# Mutating a minibinder against streptothricin hydrolase

The binder covers a surface of streptothricin hydrolase formed by two neighboring helices and nearby loops, including the end of the chain. It is a 68-residue minibinder that meets this surface mainly with its first and second helices. All structures and binding changes described here are computed predictions, not measurements.

Target sequence: MTRLLLLIDIQRDYFPGGRHPLVDPDSAADAAARLLAGFRTSGERVVHVQHVWDAPDAAFFAPATPGVEFDPRVAPDGEEHVIVKHQPNAFLGTGLESLLRAADADEIVVAGMMSSMCVDATVRAASDFGFNVAVAQDACAAPDLAYDGRTVPGAQVHLAFMAALDGTYARVADVDALVGELVAG

Starting binder: GRLRFSDFPDTPENRKFYRAGRRAYREFRKHKWDPEAVVELLGLMFPGYSEEEIRALLEYAREEFERR

The two are predicted to dock like this:
């Protein structure tokens, strides 16, 4: 079985001091870094997705700001492909579908941010395109969300979106389980 | 006695273990990982190898890197 790691939007604006900090983003980035190390150690392919919000009123991920840069724990290696996107769904207006089909991996392993937005949208799209998807849930993070005067804590947001993806769109697992499956033998 | 990777038999399993250990060591050097994190990573990937065997491999990889 061959796998490809797809790292979604692990960028500085989502961390303390950024313009859109998430709940426990450092824990998710640490887990993503371990997953990334596993993929690099096994020799499996890695693709990085960078969100750039190129509107004049961009609240975060604005072009040419520190916030748009990757968190250093998951900085791309020189050989690893980077997809730039401008929508939550990483397939829209990008070469991602063509890249994934050319890679011909048996499974796409997804980690990143936000569980409730770009991860959710991209995982559902990948599944609809016929890819087999796994989500490294402990390498994903979400913000607190509010609707109708009610706040949902980010941990509960994250759990709800993982639960919604699991079984139908993806298999949801922990980084350590997914790393154990990257058997070099 | 101290286990040395150079004494491991030449098996397909040990060749895979060697290749992964060499790559993991390079990641350690490149990204300045905690050496204990590298041992943990290899333990997850190779559950049939002991911590002592993993450390022997990493020592061997370090020596190999330093000869270059």
């Amino acid at each position: 079985m061959t796998r490809l790691l797809l790292l979604i939007d692990i960028q500085r604006d989502y961390f303390p001091g950024g313009r859109h900090p998430l709940v426990d983003p450092d824990s998710a980035a640490d887990a993503a870094a371990r997953l990334l190390a596993g993929f690099r150690t096994s020799g499996e392919r890695v693709v990085h997705v960078q969100h750039v919000w190129d509107a004049p009123d961009a609240a975060f991920f604005a072009p040419a700001t520190p916030g748009v840069e990757f968190d250093p724990r998951v900085a791309p290696d020189g050989e690893e492909h980077v997809i730039v996107k401008h929508q939550p769904n990483a397939f829209l207006g990008t070469g991602l579908e063509s890249l994934l089909r050319a890679a011909d991996a048996d499974e796409i392993v997804v980690a990143g941010m936000m569980s409730s937005m770009c991860v959710d949208a991209t995982v559902r799209a990948a599944s609809d395109f016929g890819f087999n998807v796994a989500v490294a849930q402990d390498a994903c993070a979400a913000p607190d969300l509010a609707y109708d005067g009610r706040t949902v804590p980010g941990a509960q947001v994250h759990l709800a979106f993982m639960a919604a993806l699991d079984g139908t769109y993806a298999r949801v697992a922990d980084v350590d389980a997914l790393v154990g499956e990257l058997v070099a033998g | 006695g101290r286990l040395r990777f150079s004494d491991f038999p030449d098996t397909p399993e040990n060749r895979k273990f060697y290749r992964a250990g060499r790559r993991a060591y390079r990641e350690f050097r490149k990204h300045k990982w905690d050496p204990e994190a590298v041992v943990e990573l290899l333990g997850l990937m190779f559950p049939g190898y002991s911590e002592e065997e993993i450390r022997a491999l990493l020592e061997y990889a370090r020596e190999e890197f330093e000869r270059r």

Every mutation is in the binder. Each mutant is built on and compared with the template, the best design up to that point.

## A20L, L41A and M45F

A20, in helix 1, only grazes target T41 and A184. In helix 2, L41 packs on target A37 and G38, and M45 on target T41 and S42. With all three mutations, the binder is predicted to bind less readily. No reliable bound arrangement emerges. Shrinking one side chain while enlarging two others may spoil the fit, but their effects cannot be separated.

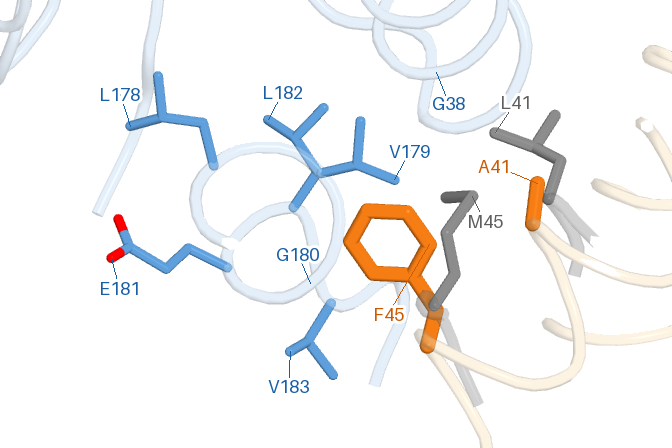
M45F and L41A, overlaid on the template's pose near target G38, V179 and V183, with old side chains gray, new ones orange and target residues blue. These views use one predicted model apiece and draw its polar contacts as dashes; the text counts only contacts that most of the models share.

## F46D

F46, in the loop after helix 2, rests on target A184. F46D, when placed in the template, shifts predicted binding unfavorably. The mutant cannot be placed on the target with confidence. A small, charged aspartate is probably a poor substitute for a ring lying against a nonpolar patch.

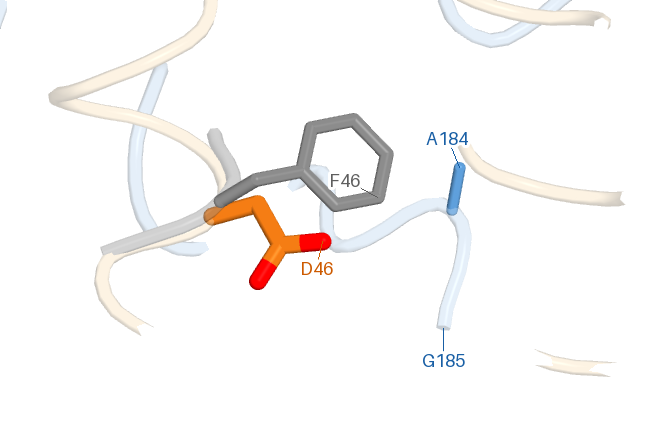
F46D, overlaid on the template's pose beside target A184 and G185.

## K30D, L41I and L44R

K30, in helix 1, forms a salt bridge with target D77. L41 lies on target A37 and G38, and L44, also in helix 2, on target D176 and V179. The short version for this trio: likely worse binding. Its position on the target is uncertain. Plausible causes are an acid facing target D77 and a charge beside target V179, though neither is tested alone.

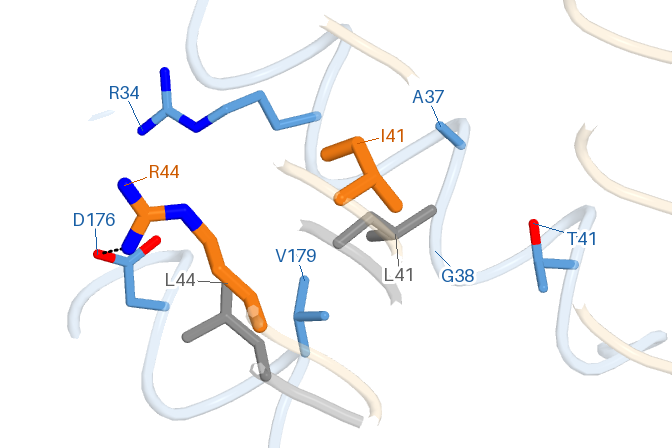
L41I and L44R near target R34, A37, D176 and V179.

## R23N, A24G and L44M

In helix 1, R23 packs on target T41 and hydrogen-bonds to the backbone of target T41 and S42, while A24 brushes T41. L44 contacts target D176 and V179. Introduce these mutations and the prediction is a decline in binding. No dependable complex is obtained. Asparagine may be too short to replace the arginine, and glycine tends to loosen helices, but any of the three could be responsible.

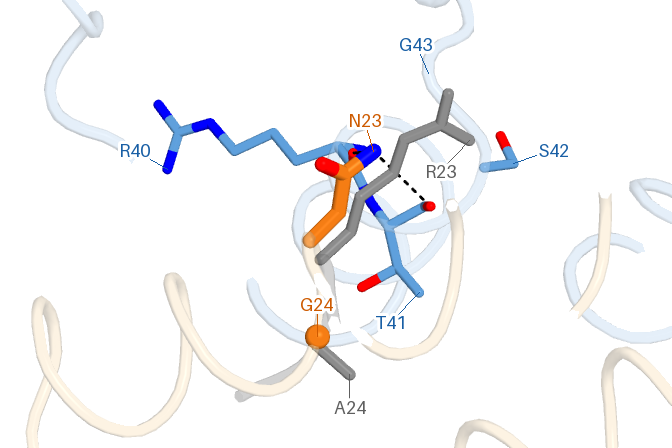
R23N and A24G beside target R40, T41, S42 and G43.

## E27V, H31F and W33Y

In helix 1, E27 packs on target R40 but lies near the like-charged target D77, and H31 hydrogen-bonds to that arginine. Loop residue W33 rests on target A37. The predicted effect on binding is strongly positive, and this mutant becomes the template.

V27 keeps the packing on target R40 without the negative charge, and F31 lies against target R40 and D77. Y33 stays on target A37 and adds a hydrogen bond to R40. Relieving repulsion and enclosing the arginine probably both help, although the credit belongs to the group.

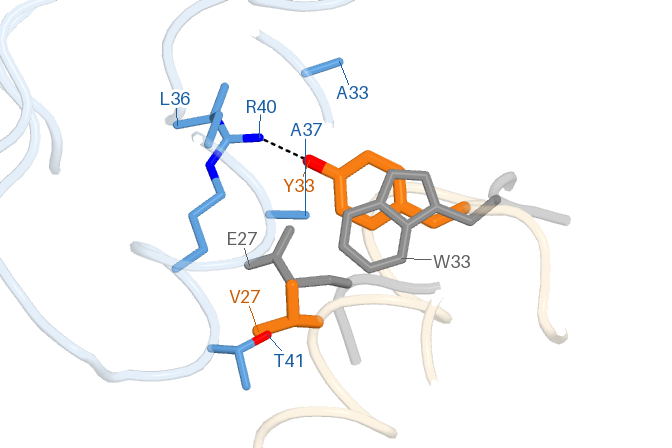
W33Y and E27V near target L36, A37, R40 and T41.

## A20V, R23E and F31Y

A20 has only marginal contact with target T41 and A184. R23 hydrogen-bonds to the backbone of target T41 and packs on T41 and G43, while F31 covers target R40 and D77. The likely effect of these mutations is that binding gets weaker.

V20 reaches target V183 and Y31 adds a hydrogen bond to target D77, but E23 loses the backbone bond. Glutamate cannot donate to a carbonyl as arginine does, which may outweigh the added contacts.

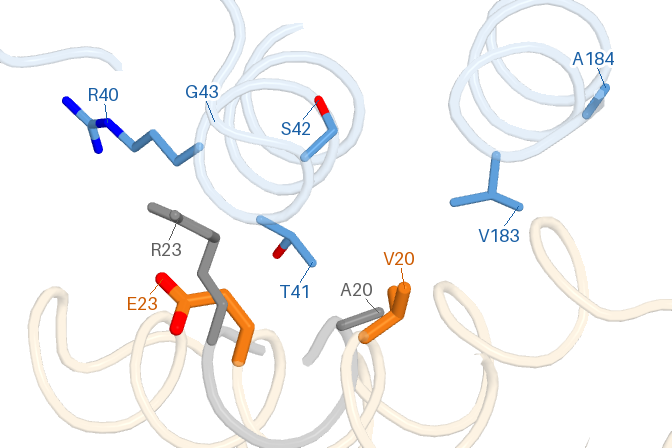
R23E and A20V near target T41, S42, G43 and V183.

## R23V, F31E and E40D

R23 engages target T41 and G43, F31 sits on target R40 and D77, and binder E40, in helix 2, has no lasting target contact. So mutated, the binder is predicted to bind far less readily. It has no well-defined place on the target. Valine removes a hydrogen-bond donor and E31 would bring an acid near target D77, so the two may compound.

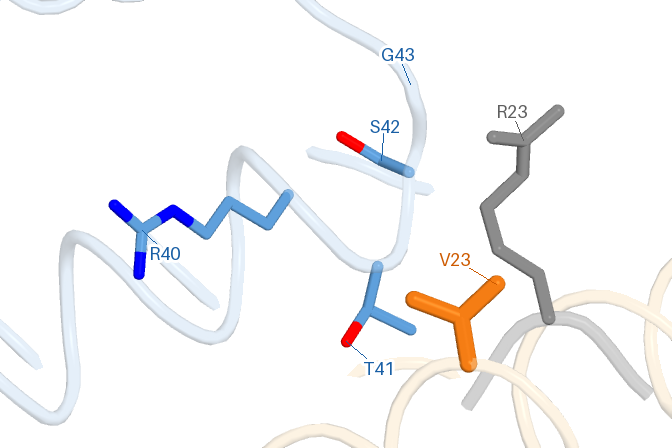
R23V beside target R40, T41, S42 and G43.

## L41I

In the current template, L41 packs on target G38 and T41. L41I shifts predicted binding favorably and is carried forward.

I41 contacts target A37 and T41, while binder R23 trades its backbone bond to T41 for packing on target S42. Isoleucine branches closer to the backbone and may fit this shallow helical surface better. The earlier decline in a mutant containing L41I therefore probably comes from the accompanying mutations.

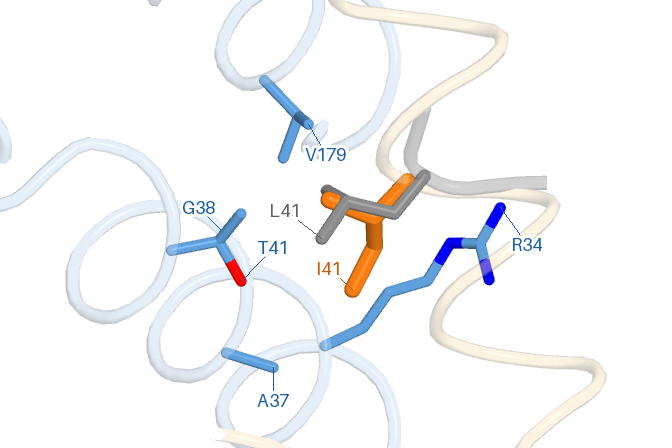
L41I among target R34, A37, G38, T41 and V179.

## F8L

F8 lies in a binder loop and makes no persistent contact with the target. The short version for F8L: likely no change in binding. L8 also stays clear of the target, which probably explains the indifference, and the template keeps F8.

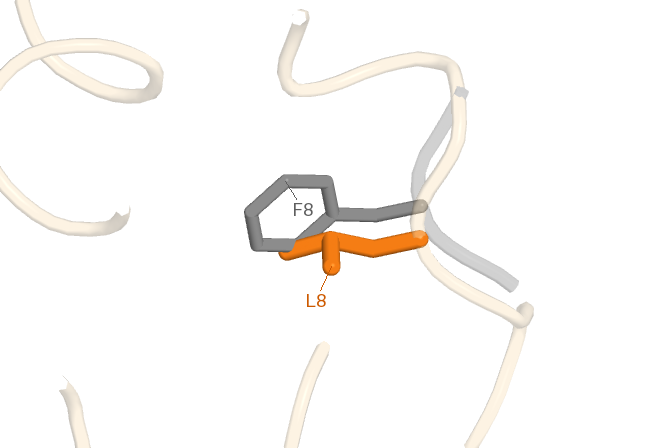
F8L, with no target residue close enough to draw.

## F31W

F31 packs against target R40 and D77. Introduce F31W and the predicted result is a decline in binding. W31 touches the same residues, so the contacts do not explain the loss. The larger ring may simply fit less comfortably.

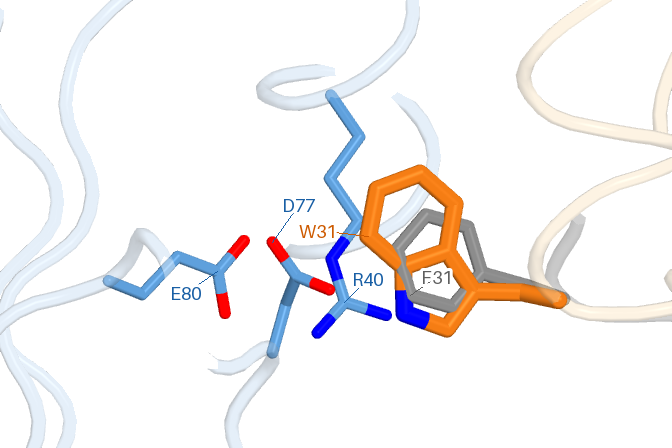
F31W beside target R40, D77 and E80.

## V27L

V27, in helix 1, packs on target R40. The predicted effect of V27L on binding is strongly negative.

L27 still touches that arginine. Binder R23 regains its backbone bond to target T41 but leaves target S42, and binder E40 loses a salt bridge with target R34. The longer side chain may displace the binder, suggesting that this position needs to be compact as well as nonpolar.

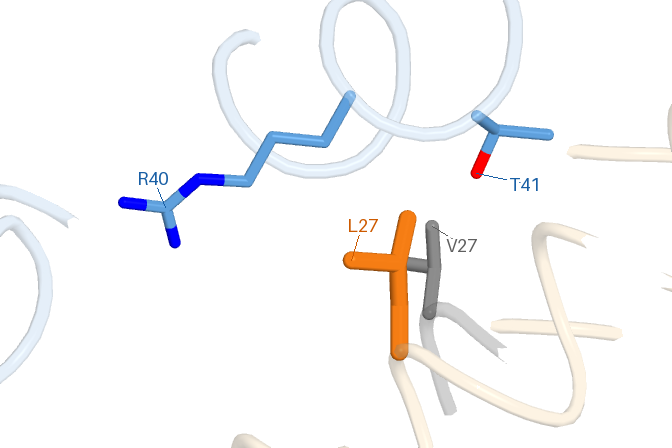
V27L next to target R40 and T41.

## A20I, V38A and E40D

A20 skims target A184. In helix 2, V38 makes no regular target contact and E40 forms a salt bridge with target R34. The likely effect of these mutations is that binding gets much stronger, and the mutant becomes the template.

I20 packs on target V183, A38 stays off the target, and D40 only grazes target R34. Elsewhere, binder K16 hydrogen-bonds to the backbone of target V183, F28 meets target A37, and I41 moves from A37 to target V179. Better packing around the target's last helix plausibly outweighs the lost salt bridge, but no mutation is isolated.

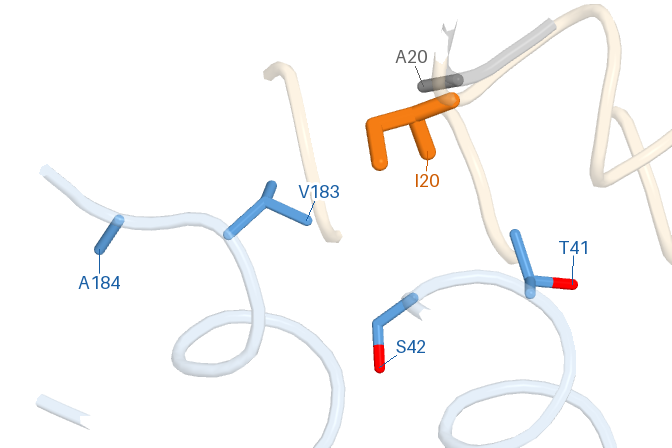
A20I near target T41, S42, V183 and A184.

## L44F

L44, in helix 2, packs on target D176 and V179. With L44F, the binder is predicted to bind far less readily. F44 keeps contact with target D176 but loses V179, and binder I41 returns to target A37. The rigid ring probably cannot settle against the valine as leucine does.

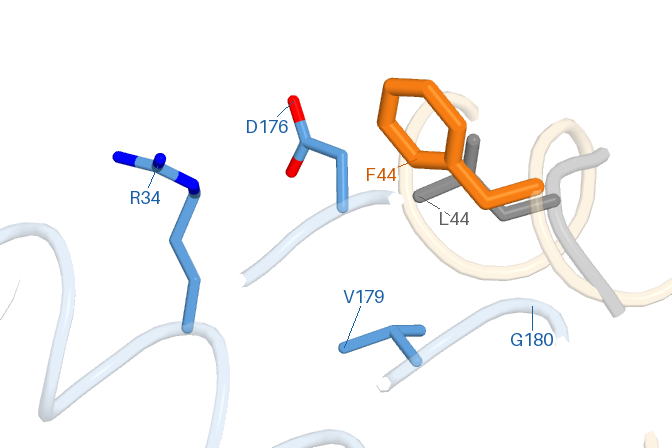
L44F near target R34, D176, V179 and G180.

## F46L

Loop residue F46 now packs on target V183. F46L, when placed in the template, shifts predicted binding unfavorably.

L46 scarcely reaches the valine. Binder K16 also stops packing on it, and M45 exchanges target G38 and L182 for S42. Together with F46D, this suggests that the position needs the ring's size as well as its nonpolar character.

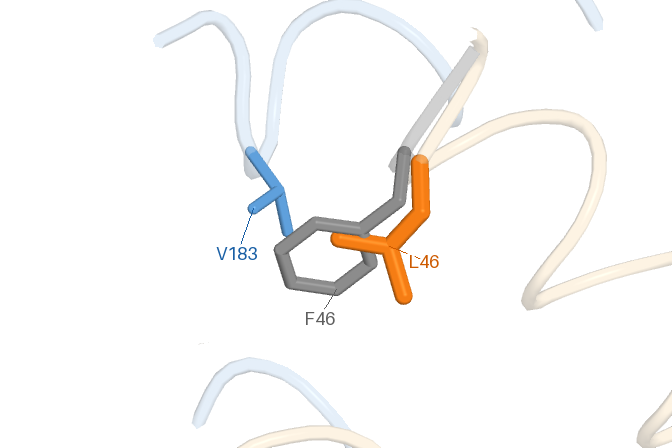
F46L beside target V183.

## A24S, V27E and L44R

A24 lightly touches target T41, V27 packs on target R40, and L44 lies on target D176 and V179. The short version for this combination: likely much worse binding. No trustworthy bound structure results. Restoring the acid near target D77 and putting a charge by target V179 are both plausible causes.

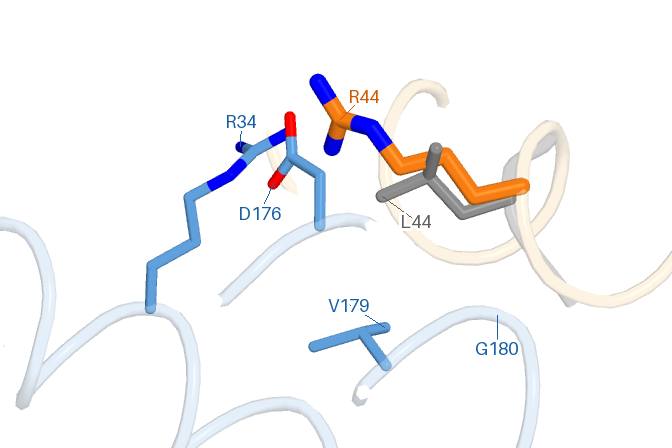
L44R, overlaid on the template's pose near target R34, D176, V179 and G180.

## What the predictions favor

The best design carries A20I, E27V, H31F, W33Y, V38A, E40D and L41I. Its interface is modelled with confidence, and its predicted binding is far better than that of the starting binder.

Final binder: GRLRFSDFPDTPENRKFYRIGRRAYRVFRKFKYDPEAAVDILGLMFPGYSEEEIRALLEYAREEFERR

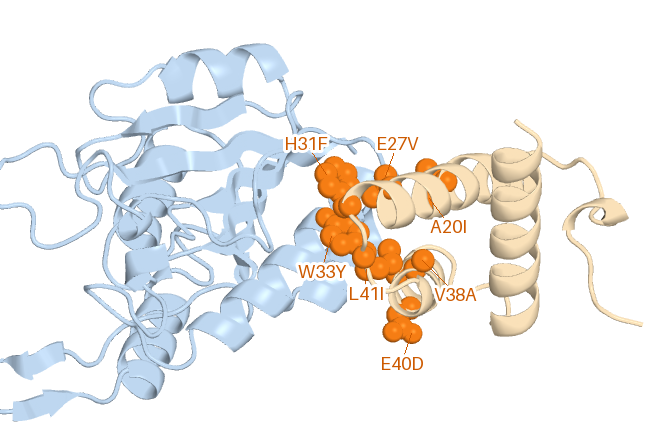
The final complex, with the target pale blue, the binder pale orange and side chains that differ from the start as orange spheres.

Around target R40, the predictions favor a compact nonpolar residue at binder position 27, phenylalanine at 31 and a hydrogen-bonding tyrosine at 33, with F28 and Y33 covering target A37. Binder K30 pairs with target D77, and R23 bonds to the backbone of target T41 and S42, though both are only ever replaced alongside other residues.

Along target V179, L182 and V183, the predictions favor closely fitted nonpolar side chains: binder I20, I41, L44, M45 and F46, with K16 bonding to the target backbone. Single mutations argue against extra bulk at binder positions 27, 31 and 44, and against a smaller or charged residue at 46. Combined mutations suggest, less firmly, avoiding acids at 23, 27, 30 and 31, and arginine at 44.